# A nanobody against the strands and helices of a PqqD family protein

The site on this bacterial PqqD family protein poses a problem of mixed chemistry. Its strands, loops and helices place hydrophobic side chains beside glycines and charged groups, many of them acidic. A binder has to cover nonpolar surface while leaving polar groups with either water or a hydrogen-bond partner.

Target sequence: MARHEDRALPTRVAAAVFKRLPEGGVLFSTETEVYFGVGEVGARIWELLPPAAHTVDEMVAILSAKYHDVTADQIRADVERFLGELLDNGLVAYDPAHPSGGPAIS

Starting nanobody (VHH): EVQLVESGGGLVQPGGSLRLSCAASGRTDDIIISGWFRQAPGQEREFVALIEQKSGSADYSDSAKGRFTISRDNAKNTVYLQMNSLKPEDTGVYFCAATLDEGLSPPYWGQGTQVTVSS

Predicted complex (target, then binder):
Amino acid sequence: MARHEDRALPTRVAAAVFKRLPEGGVLFSTETEVYFGVGEVGARIWELLPPAAHTVDEMVAILSAKYHDVTADQIRADVERFLGELLDNGLVAYDPAHPSGGPAIS
Amino acid sequence: EVQLVESGGGLVQPGGSLRLSCAASGRTDDIIISGWFRQAPGQEREFVALIEQKSGSADYSDSAKGRFTISRDNAKNTVYLQMNSLKPEDTGVYFCAATLDEGLSPPYWGQGTQVTVSS
């Protein structure tokens, strides 16, 4: 069931530093001084944040082309959960005009 | 839950060596990255070394490269830090850290082990 308009992605904050590793990565906030581990999918989501992709639908499409054994609905759920975690930890932010990742409007 | 217990810290003269151990228990199958951090008095905690659980790929801070080696023994759920050519600036509390394969994973920390490098 279609439930949402296509939502804008948040952008990485300047305080977030990412180190890519062969099978995932490490994120570090220079503001909170907290380190986070991410697996392969989380690292890929991080890499696809703007300007690589601009909306959730774009990111889901790119990930679906790579992860063939997972449905687009499951990929979307994983993306949205991970973005929420990034937001909660101050690693990404939305444009002030779209604080909750509002629809991609042109 | 993951619990981490460090050992192997101590007092050593410049140029000496120490080997730190970090034994993990609990949800050890879920660990994706283990690492070592250190904190000198009056300083922020800083990255020293990390290792990916599955690949065995390691990475090091600039100050650790060439002198320190991180390794793992998966049968014992233990990660090691071999520290050679120690310098006074290596003095600090060394913390083991591990992250789990659960989205954005903040680290679990050990209690720390003191390393003191002085003549």

All structures and changes in binding described here are computed predictions, with no laboratory measurement behind them. Residues are numbered sequentially along each chain, without an antibody numbering scheme. Each variant is built on and compared with the template, meaning the best design so far.

## CDR2 and CDR3 on the target's loop and strands

The first variant puts lysine in place of Ser55 and serine in place of Asp59 in CDR2, with leucine in place of Gly103 in CDR3. Predicted binding is far weaker. In the template, Ser55 touches target Glu23 and Asp59 forms a salt bridge with target Lys19. Removing that charge pair may contribute, but the variant cannot be placed reliably on the target.

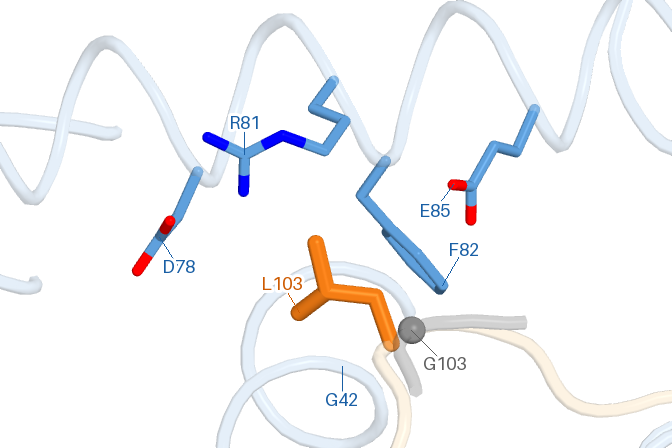
Leucine (orange) in place of binder Gly103 (gray), with target residues including Asp78, Phe82 and Glu85 in blue. Throughout, dashed lines are the polar contacts of just the one model drawn; the discussion ignores those that don't recur across predictions.

Aspartate in place of Glu52 in CDR2, with glycine in place of Glu102 and arginine in place of Pro106 in CDR3, comes out far behind in the prediction. The shorter Asp52 still bonds to the backbone of target Glu23 but no longer reaches Gly24 or Leu21. Arg106 gains a hydrogen bond to target Asn89, apparently too little compensation.

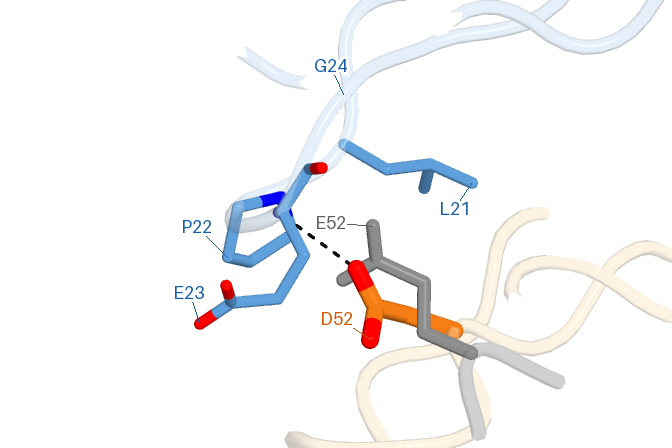
Aspartate in place of binder Glu52, beside the target loop from Leu21 to Gly24.

A large predicted loss follows from leucine in place of Ser105 and tryptophan in place of Pro107 in CDR3. Trp107 spreads over target Val26 and the Tyr35 to Gly37 strand, bonding to the backbone of Tyr35. Position 105, however, loses its backbone hydrogen bond with target Gly37, suggesting that the added bulk shifts the loop.

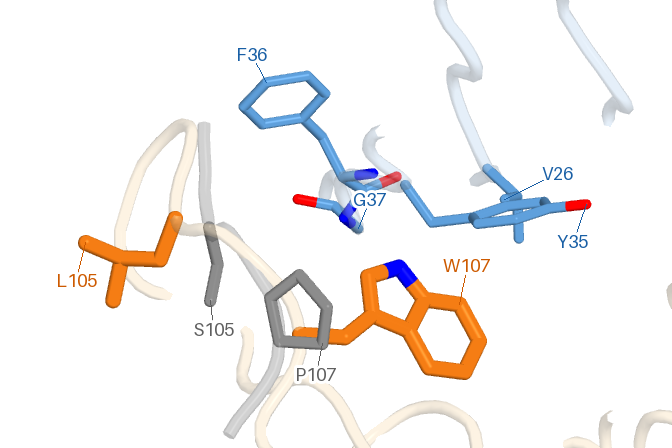
Tryptophan and leucine in place of binder Pro107 and Ser105, near target Val26, Tyr35, Phe36 and Gly37.

With methionine in place of Leu50, arginine in place of Ser57 and tyrosine in place of Ser105, the design scores far below the template. The original residues meet target Leu21, Pro22 and Gly37, respectively, so both CDR2 and CDR3 contacts are at stake. No dependable complex emerges to separate the effects.

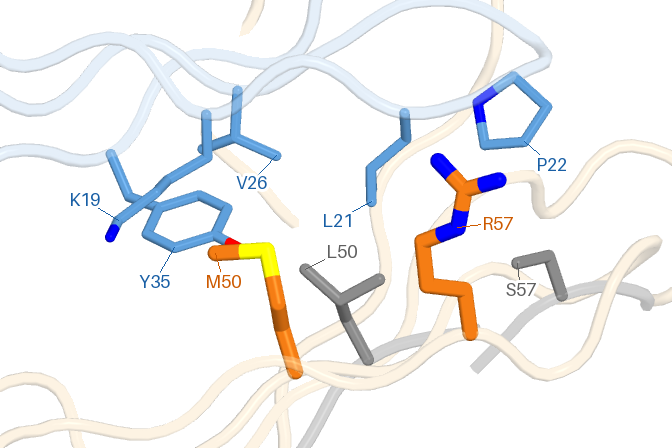
Methionine and arginine in place of binder Leu50 and Ser57, with target Lys19, Leu21 and Pro22.

Aspartate in place of Leu50, again with tyrosine in place of Ser105, is expected to hurt greatly. The binding geometry is uncertain. A carboxylate would be a poor partner for the hydrocarbon of target Leu21, although the tyrosine shared with the previous variant could explain both losses.

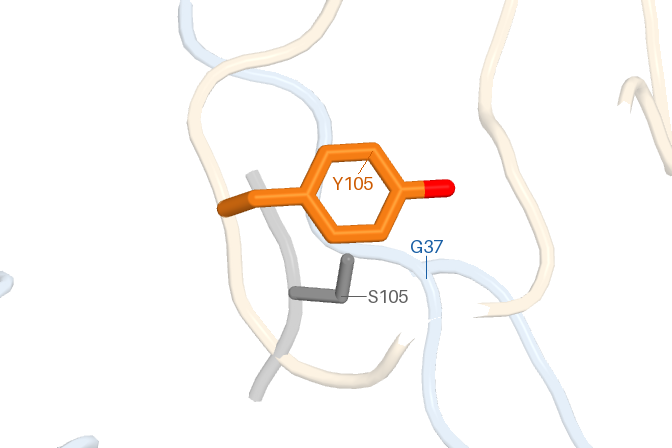
Tyrosine in place of binder Ser105, with target Gly37.

Predicted binding is also much weaker with isoleucine in place of Leu50 and phenylalanine in place of Leu104. The template's Leu104 nestles among target Phe36, Phe82, Leu86 and Leu91, and touches Glu85 and Asn89. Both replacements remain hydrophobic, which points to shape as the difficulty, though there is no trustworthy model to confirm it.

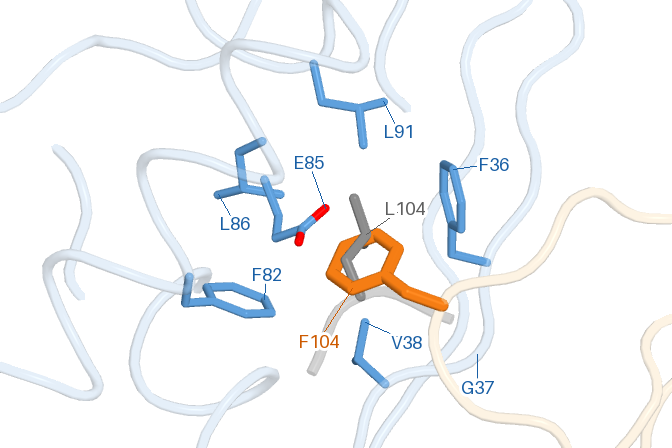
Phenylalanine in place of binder Leu104, with target Phe36, Phe82, Leu86 and Leu91.

## The strand around target Gly37 and the adjoining helices

Phenylalanine in place of both Ile32 in CDR1 and Thr99 in CDR3 comes out ahead in the prediction. Ile32 touches only target Val38, whereas Phe32 covers Gly37 through Gly39. Position 99 extends its reach from target Gly37 to Val26, Tyr35 and Phe36. Glycines leave backbone accessible to flat rings, a plausible basis for the pair's gain. This variant becomes the template.

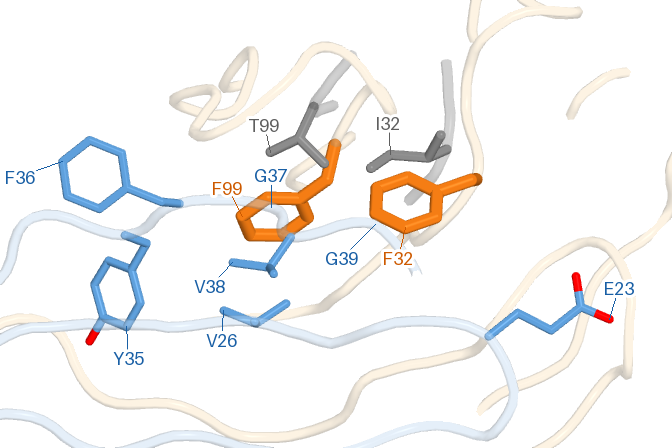
Phenylalanines in place of binder Ile32 and Thr99, with target Val26 and Tyr35 through Gly39.

Tyrosine in place of Asp101 and leucine in place of Gly103, both in CDR3, score below this new template. Where the old residues only graze the target, Tyr101 meets its Gly39 and Leu103 its Arg81. The neighboring binder Leu104 loses its backbone hydrogen bond to target Glu85 and its contact with Asn89, and binder Lys54 loses a salt bridge to target Glu23. These losses may outweigh the additions.

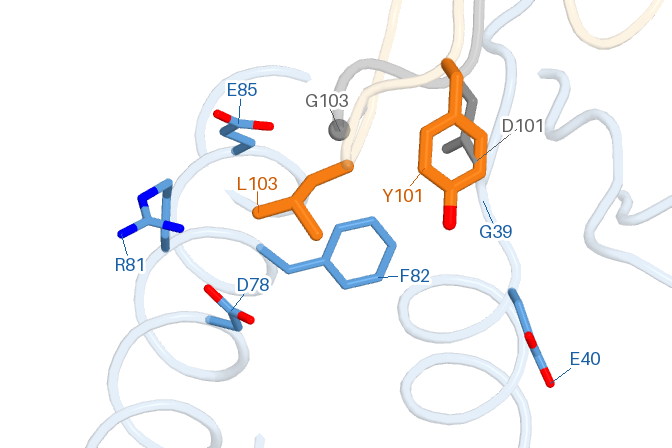
Tyrosine and leucine in place of binder Asp101 and Gly103, near target Gly39, Arg81 and Glu85.

Alanine in place of Ser57, paired with leucine in place of Gly103, leaves predicted binding about the same. Ala57 keeps the contact with target Pro22. Here Leu103 lies against the target's helices at Val41, Asp78 and Phe82, but binder Leu104 again lets go of target Glu85's hydrogen bond and of Asn89. The exchanges seem to cancel, and the template stays unchanged.

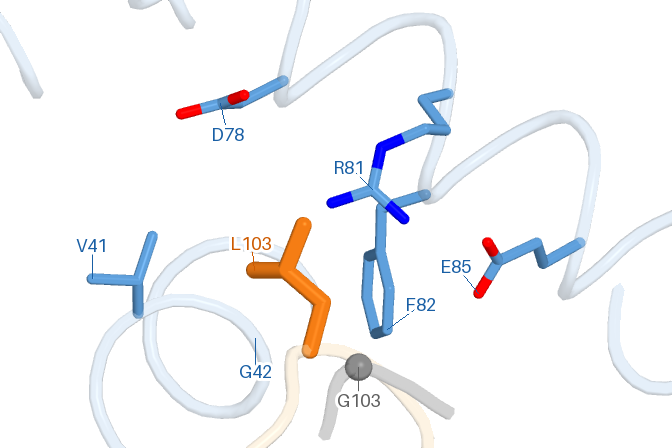
Leucine in place of binder Gly103, near target Val41, Asp78 and Phe82.

Valine in place of Phe32 and methionine in place of Gly103 bring a large predicted loss. Met103 reaches target Phe82, but Val32 makes no lasting contact where the ring covered target Gly37 through Gly39. Valine is probably too short, and binder Leu104 also loses its hydrogen bond to target Glu85.

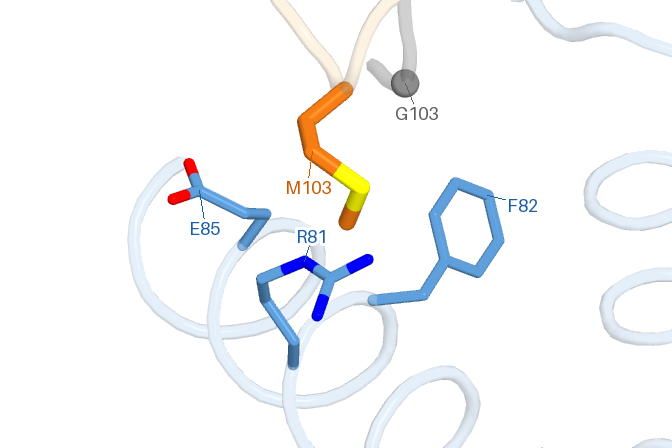
Methionine in place of binder Gly103, beside target Arg81, Phe82 and Glu85.

## CDR1 and CDR3 across the target's sheet

The variant with tryptophan in place of Ile33 in CDR1 and glycine in place of Ser55 falls far behind in the prediction. Ile33 fits against target Leu21, Gly25 and Val26, while Trp33 leaves the latter two for Pro22 and the backbone of Glu23. Binder Glu52 loses its own bond to that backbone, so the large ring may displace a useful neighbor. Position 55 has little contact to lose.

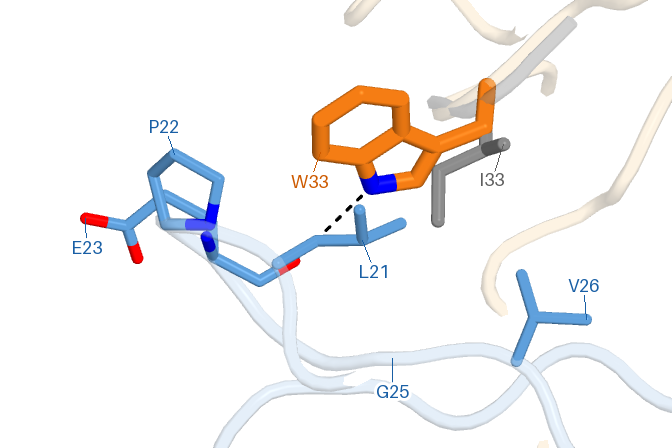
Tryptophan in place of binder Ile33, with target Leu21, Pro22, Glu23 and Val26.

Leucine in place of Phe32 and alanine in place of Phe99 make predicted binding far weaker. Both rings over the target's Gly37 strand are removed, and the prediction settles on no reliable arrangement. This fits a need for broad coverage without showing which ring matters more.

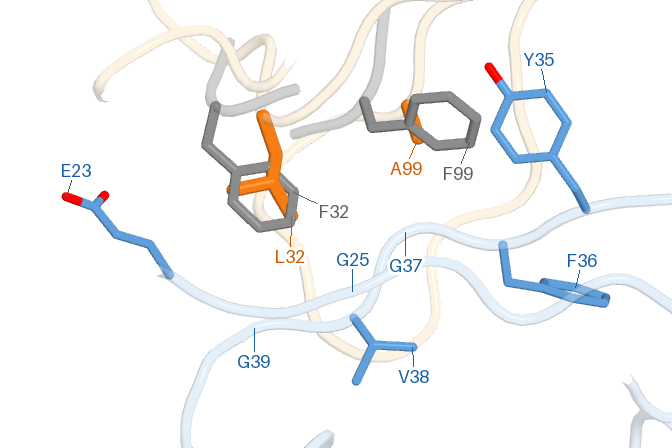
Leucine and alanine in place of binder Phe32 and Phe99, with target Tyr35 through Gly39.

Valine in place of Ile33, tyrosine in place of Leu104 and glutamine in place of Ser105 together score far below the template. Val33 loses target Gly25. Tyr104 retains target Phe36 and Phe82 but gives up the rest of leucine's contacts, including Leu86 and Leu91. The backbone bond to target Gly37 moves from binder position 105 to 104, suggesting that CDR3 slips out of register.

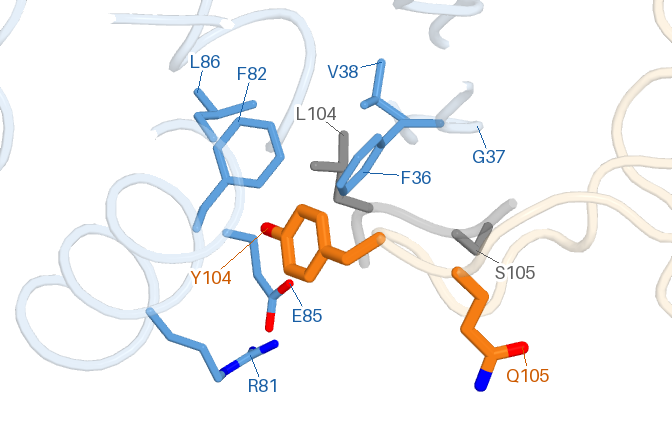
Tyrosine and glutamine in place of binder Leu104 and Ser105, near target Phe36, Gly37, Phe82 and Leu86.

A large predicted loss accompanies glycine in place of Phe32, threonine in place of Ser105 and leucine in place of Pro107. All three original residues lie along the target's stretch from Tyr35 to Gly39. Removing the ring is a plausible cause, but the modelled complex is too uncertain to assign blame.

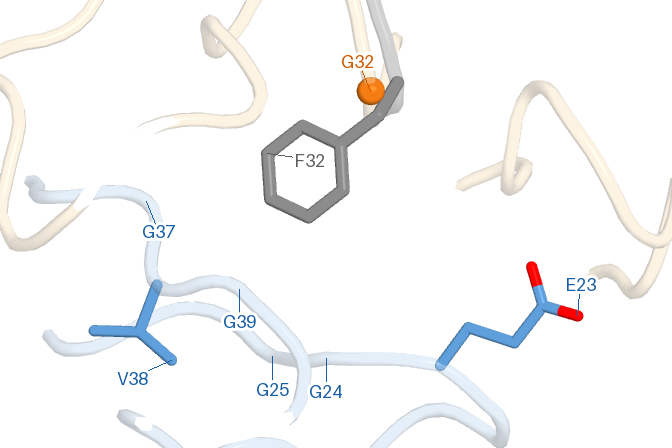
Glycine in place of binder Phe32, with target Glu23 through Gly25 and Gly37 through Gly39.

## The CDR3 residues flanking Leu104

Aspartate in place of Glu102 and glutamate in place of Pro106 give a predicted gain. Position 102 has no steady target contact before or after. Pro106 only brushes target Tyr35 and Phe36, whereas Glu106 rests against Val34 and Phe36, and binder Asp59 regains its salt bridge with target Lys19. A longer, more flexible residue may follow the strand better, though neither replacement is tested alone. Both enter the template.

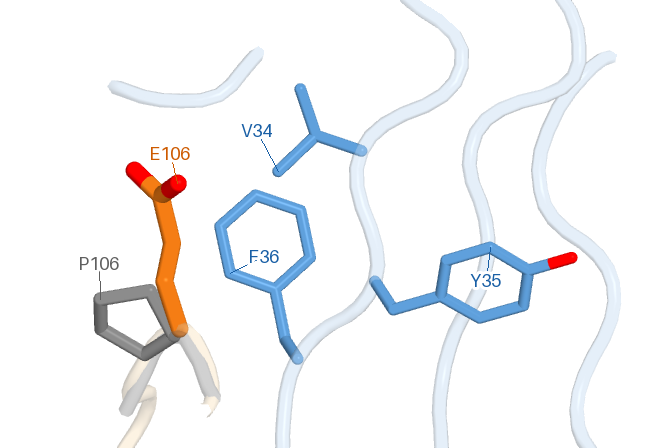
Glutamate in place of binder Pro106, beside target Val34, Tyr35 and Phe36.

With alanine in place of Ser57, tyrosine in place of Asp101 and leucine in place of Gly103, predicted binding is stronger. Ala57 stays on target Pro22, Tyr101 covers target Gly39 and bonds to the backbone of Glu40, and Leu103 reaches target Val41, Asp78 and Phe82. Binder Asp102 gains a backbone bond with target Gly39, although binder Asp59 loses its salt bridge.

All three replacements are carried forward. Each appears earlier without a gain, so their value seems to depend on their combination or on the template's new Asp102 and Glu106.

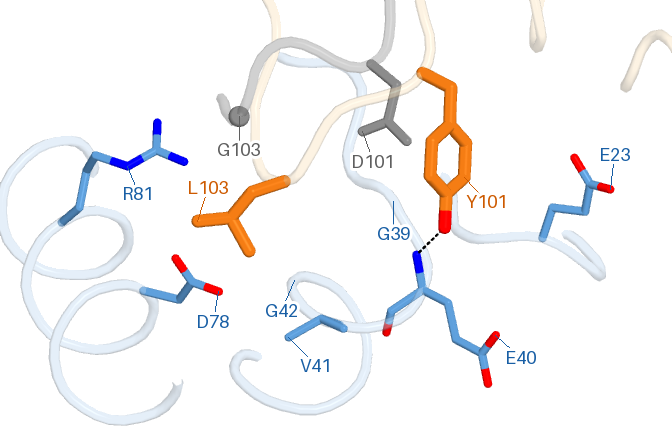
Tyrosine and leucine in place of binder Asp101 and Gly103, near target Gly39, Glu40, Val41 and Asp78.

## The central strand and the loop around target Glu23

Tyrosine in place of Asp59 and isoleucine in place of Phe99 come out far behind in the prediction. Tyr59 makes fuller contact with target Lys19 and Leu21, but Ile99 keeps only target Gly37, losing Val26, Tyr35 and Phe36. Binder Ile33 also parts from target Gly25 and Val26. Like the original threonine, isoleucine appears unable to span the surface that the ring covers.

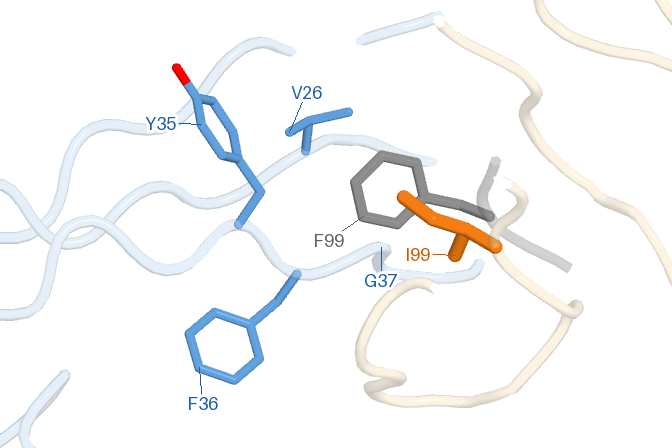
Isoleucine in place of binder Phe99, with target Val26, Tyr35, Phe36 and Gly37.

Aspartate in place of Glu52 with glycine in place of Asp102 is expected to hurt. Their hydrogen bonds to the backbone of target Glu23 and Gly39 survive. Asp52 again fails to reach target Leu21 while remaining near the negative charge of Glu23. Shorter reach or a looser CDR3 could be responsible.

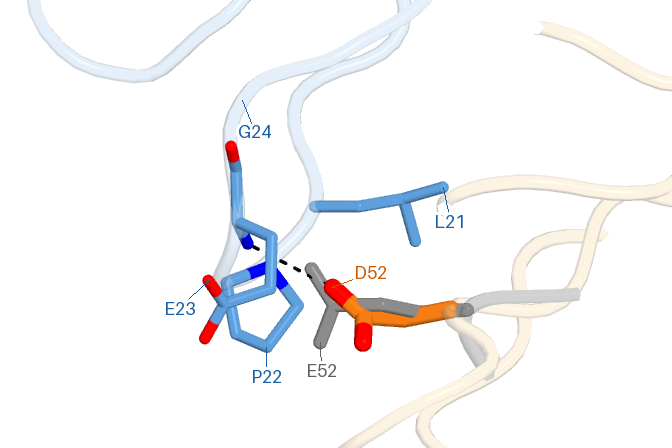
Aspartate in place of binder Glu52, near target Leu21, Pro22, Glu23 and Gly24.

Predicted binding is far weaker with threonine in place of Phe32 and lysine in place of Ser105. Lys105 preserves the backbone bond with target Gly37, but Thr32 holds none of the ring's contacts with target Glu23, Gly37 and Val38. Binder Tyr101 also loses its bond to target Glu40. The missing ring is the most visible explanation, though lysine may contribute.

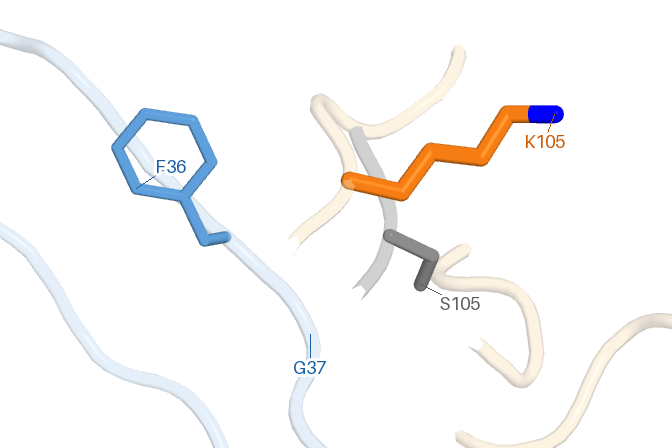
Lysine in place of binder Ser105, beside target Phe36 and Gly37.

## The whole interface

The best design carries Phe32, Ala57, Phe99, Tyr101, Asp102, Leu103 and Glu106. It scores far above the starting nanobody, and its interface is predicted with confidence.

Final sequence: EVQLVESGGGLVQPGGSLRLSCAASGRTDDIFISGWFRQAPGQEREFVALIEQKSGAADYSDSAKGRFTISRDNAKNTVYLQMNSLKPEDTGVYFCAAFLYDLLSEPYWGQGTQVTVSS

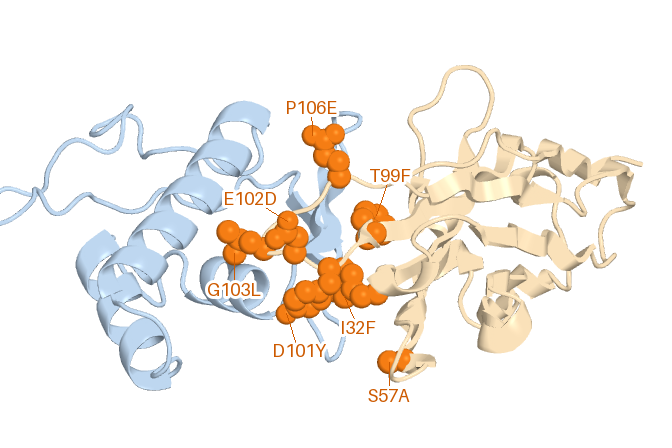
The final complex, with the target pale blue, the binder pale orange and side chains that differ from the start as orange spheres.

The predictions favor a binder that covers the target's Gly37 strand with aromatic rings at positions 32 and 99 and pairs with its backbone through Ser105. Leucine at 104 suits the hydrophobic cluster of target Phe36, Phe82 and Leu86. Around it, Tyr101 and Leu103 extend the interface toward the helices, and are favored in the company of Ala57, Asp102 and Glu106. Near target Leu21 and Val26, the preferred designs keep the medium-sized aliphatic Ile33 and Leu50, along with a Glu52 long enough to touch target Leu21 while bonding to the loop backbone.

The predictions argue against shrinking either ring, putting aromatic bulk at binder position 33 or 104, enlarging Ser105 or shortening Glu52. Because the replacements come in groups, these preferences are inferences from the overall pattern. Added contacts are expected to help mainly when the strand stays covered and CDR3 keeps its backbone register.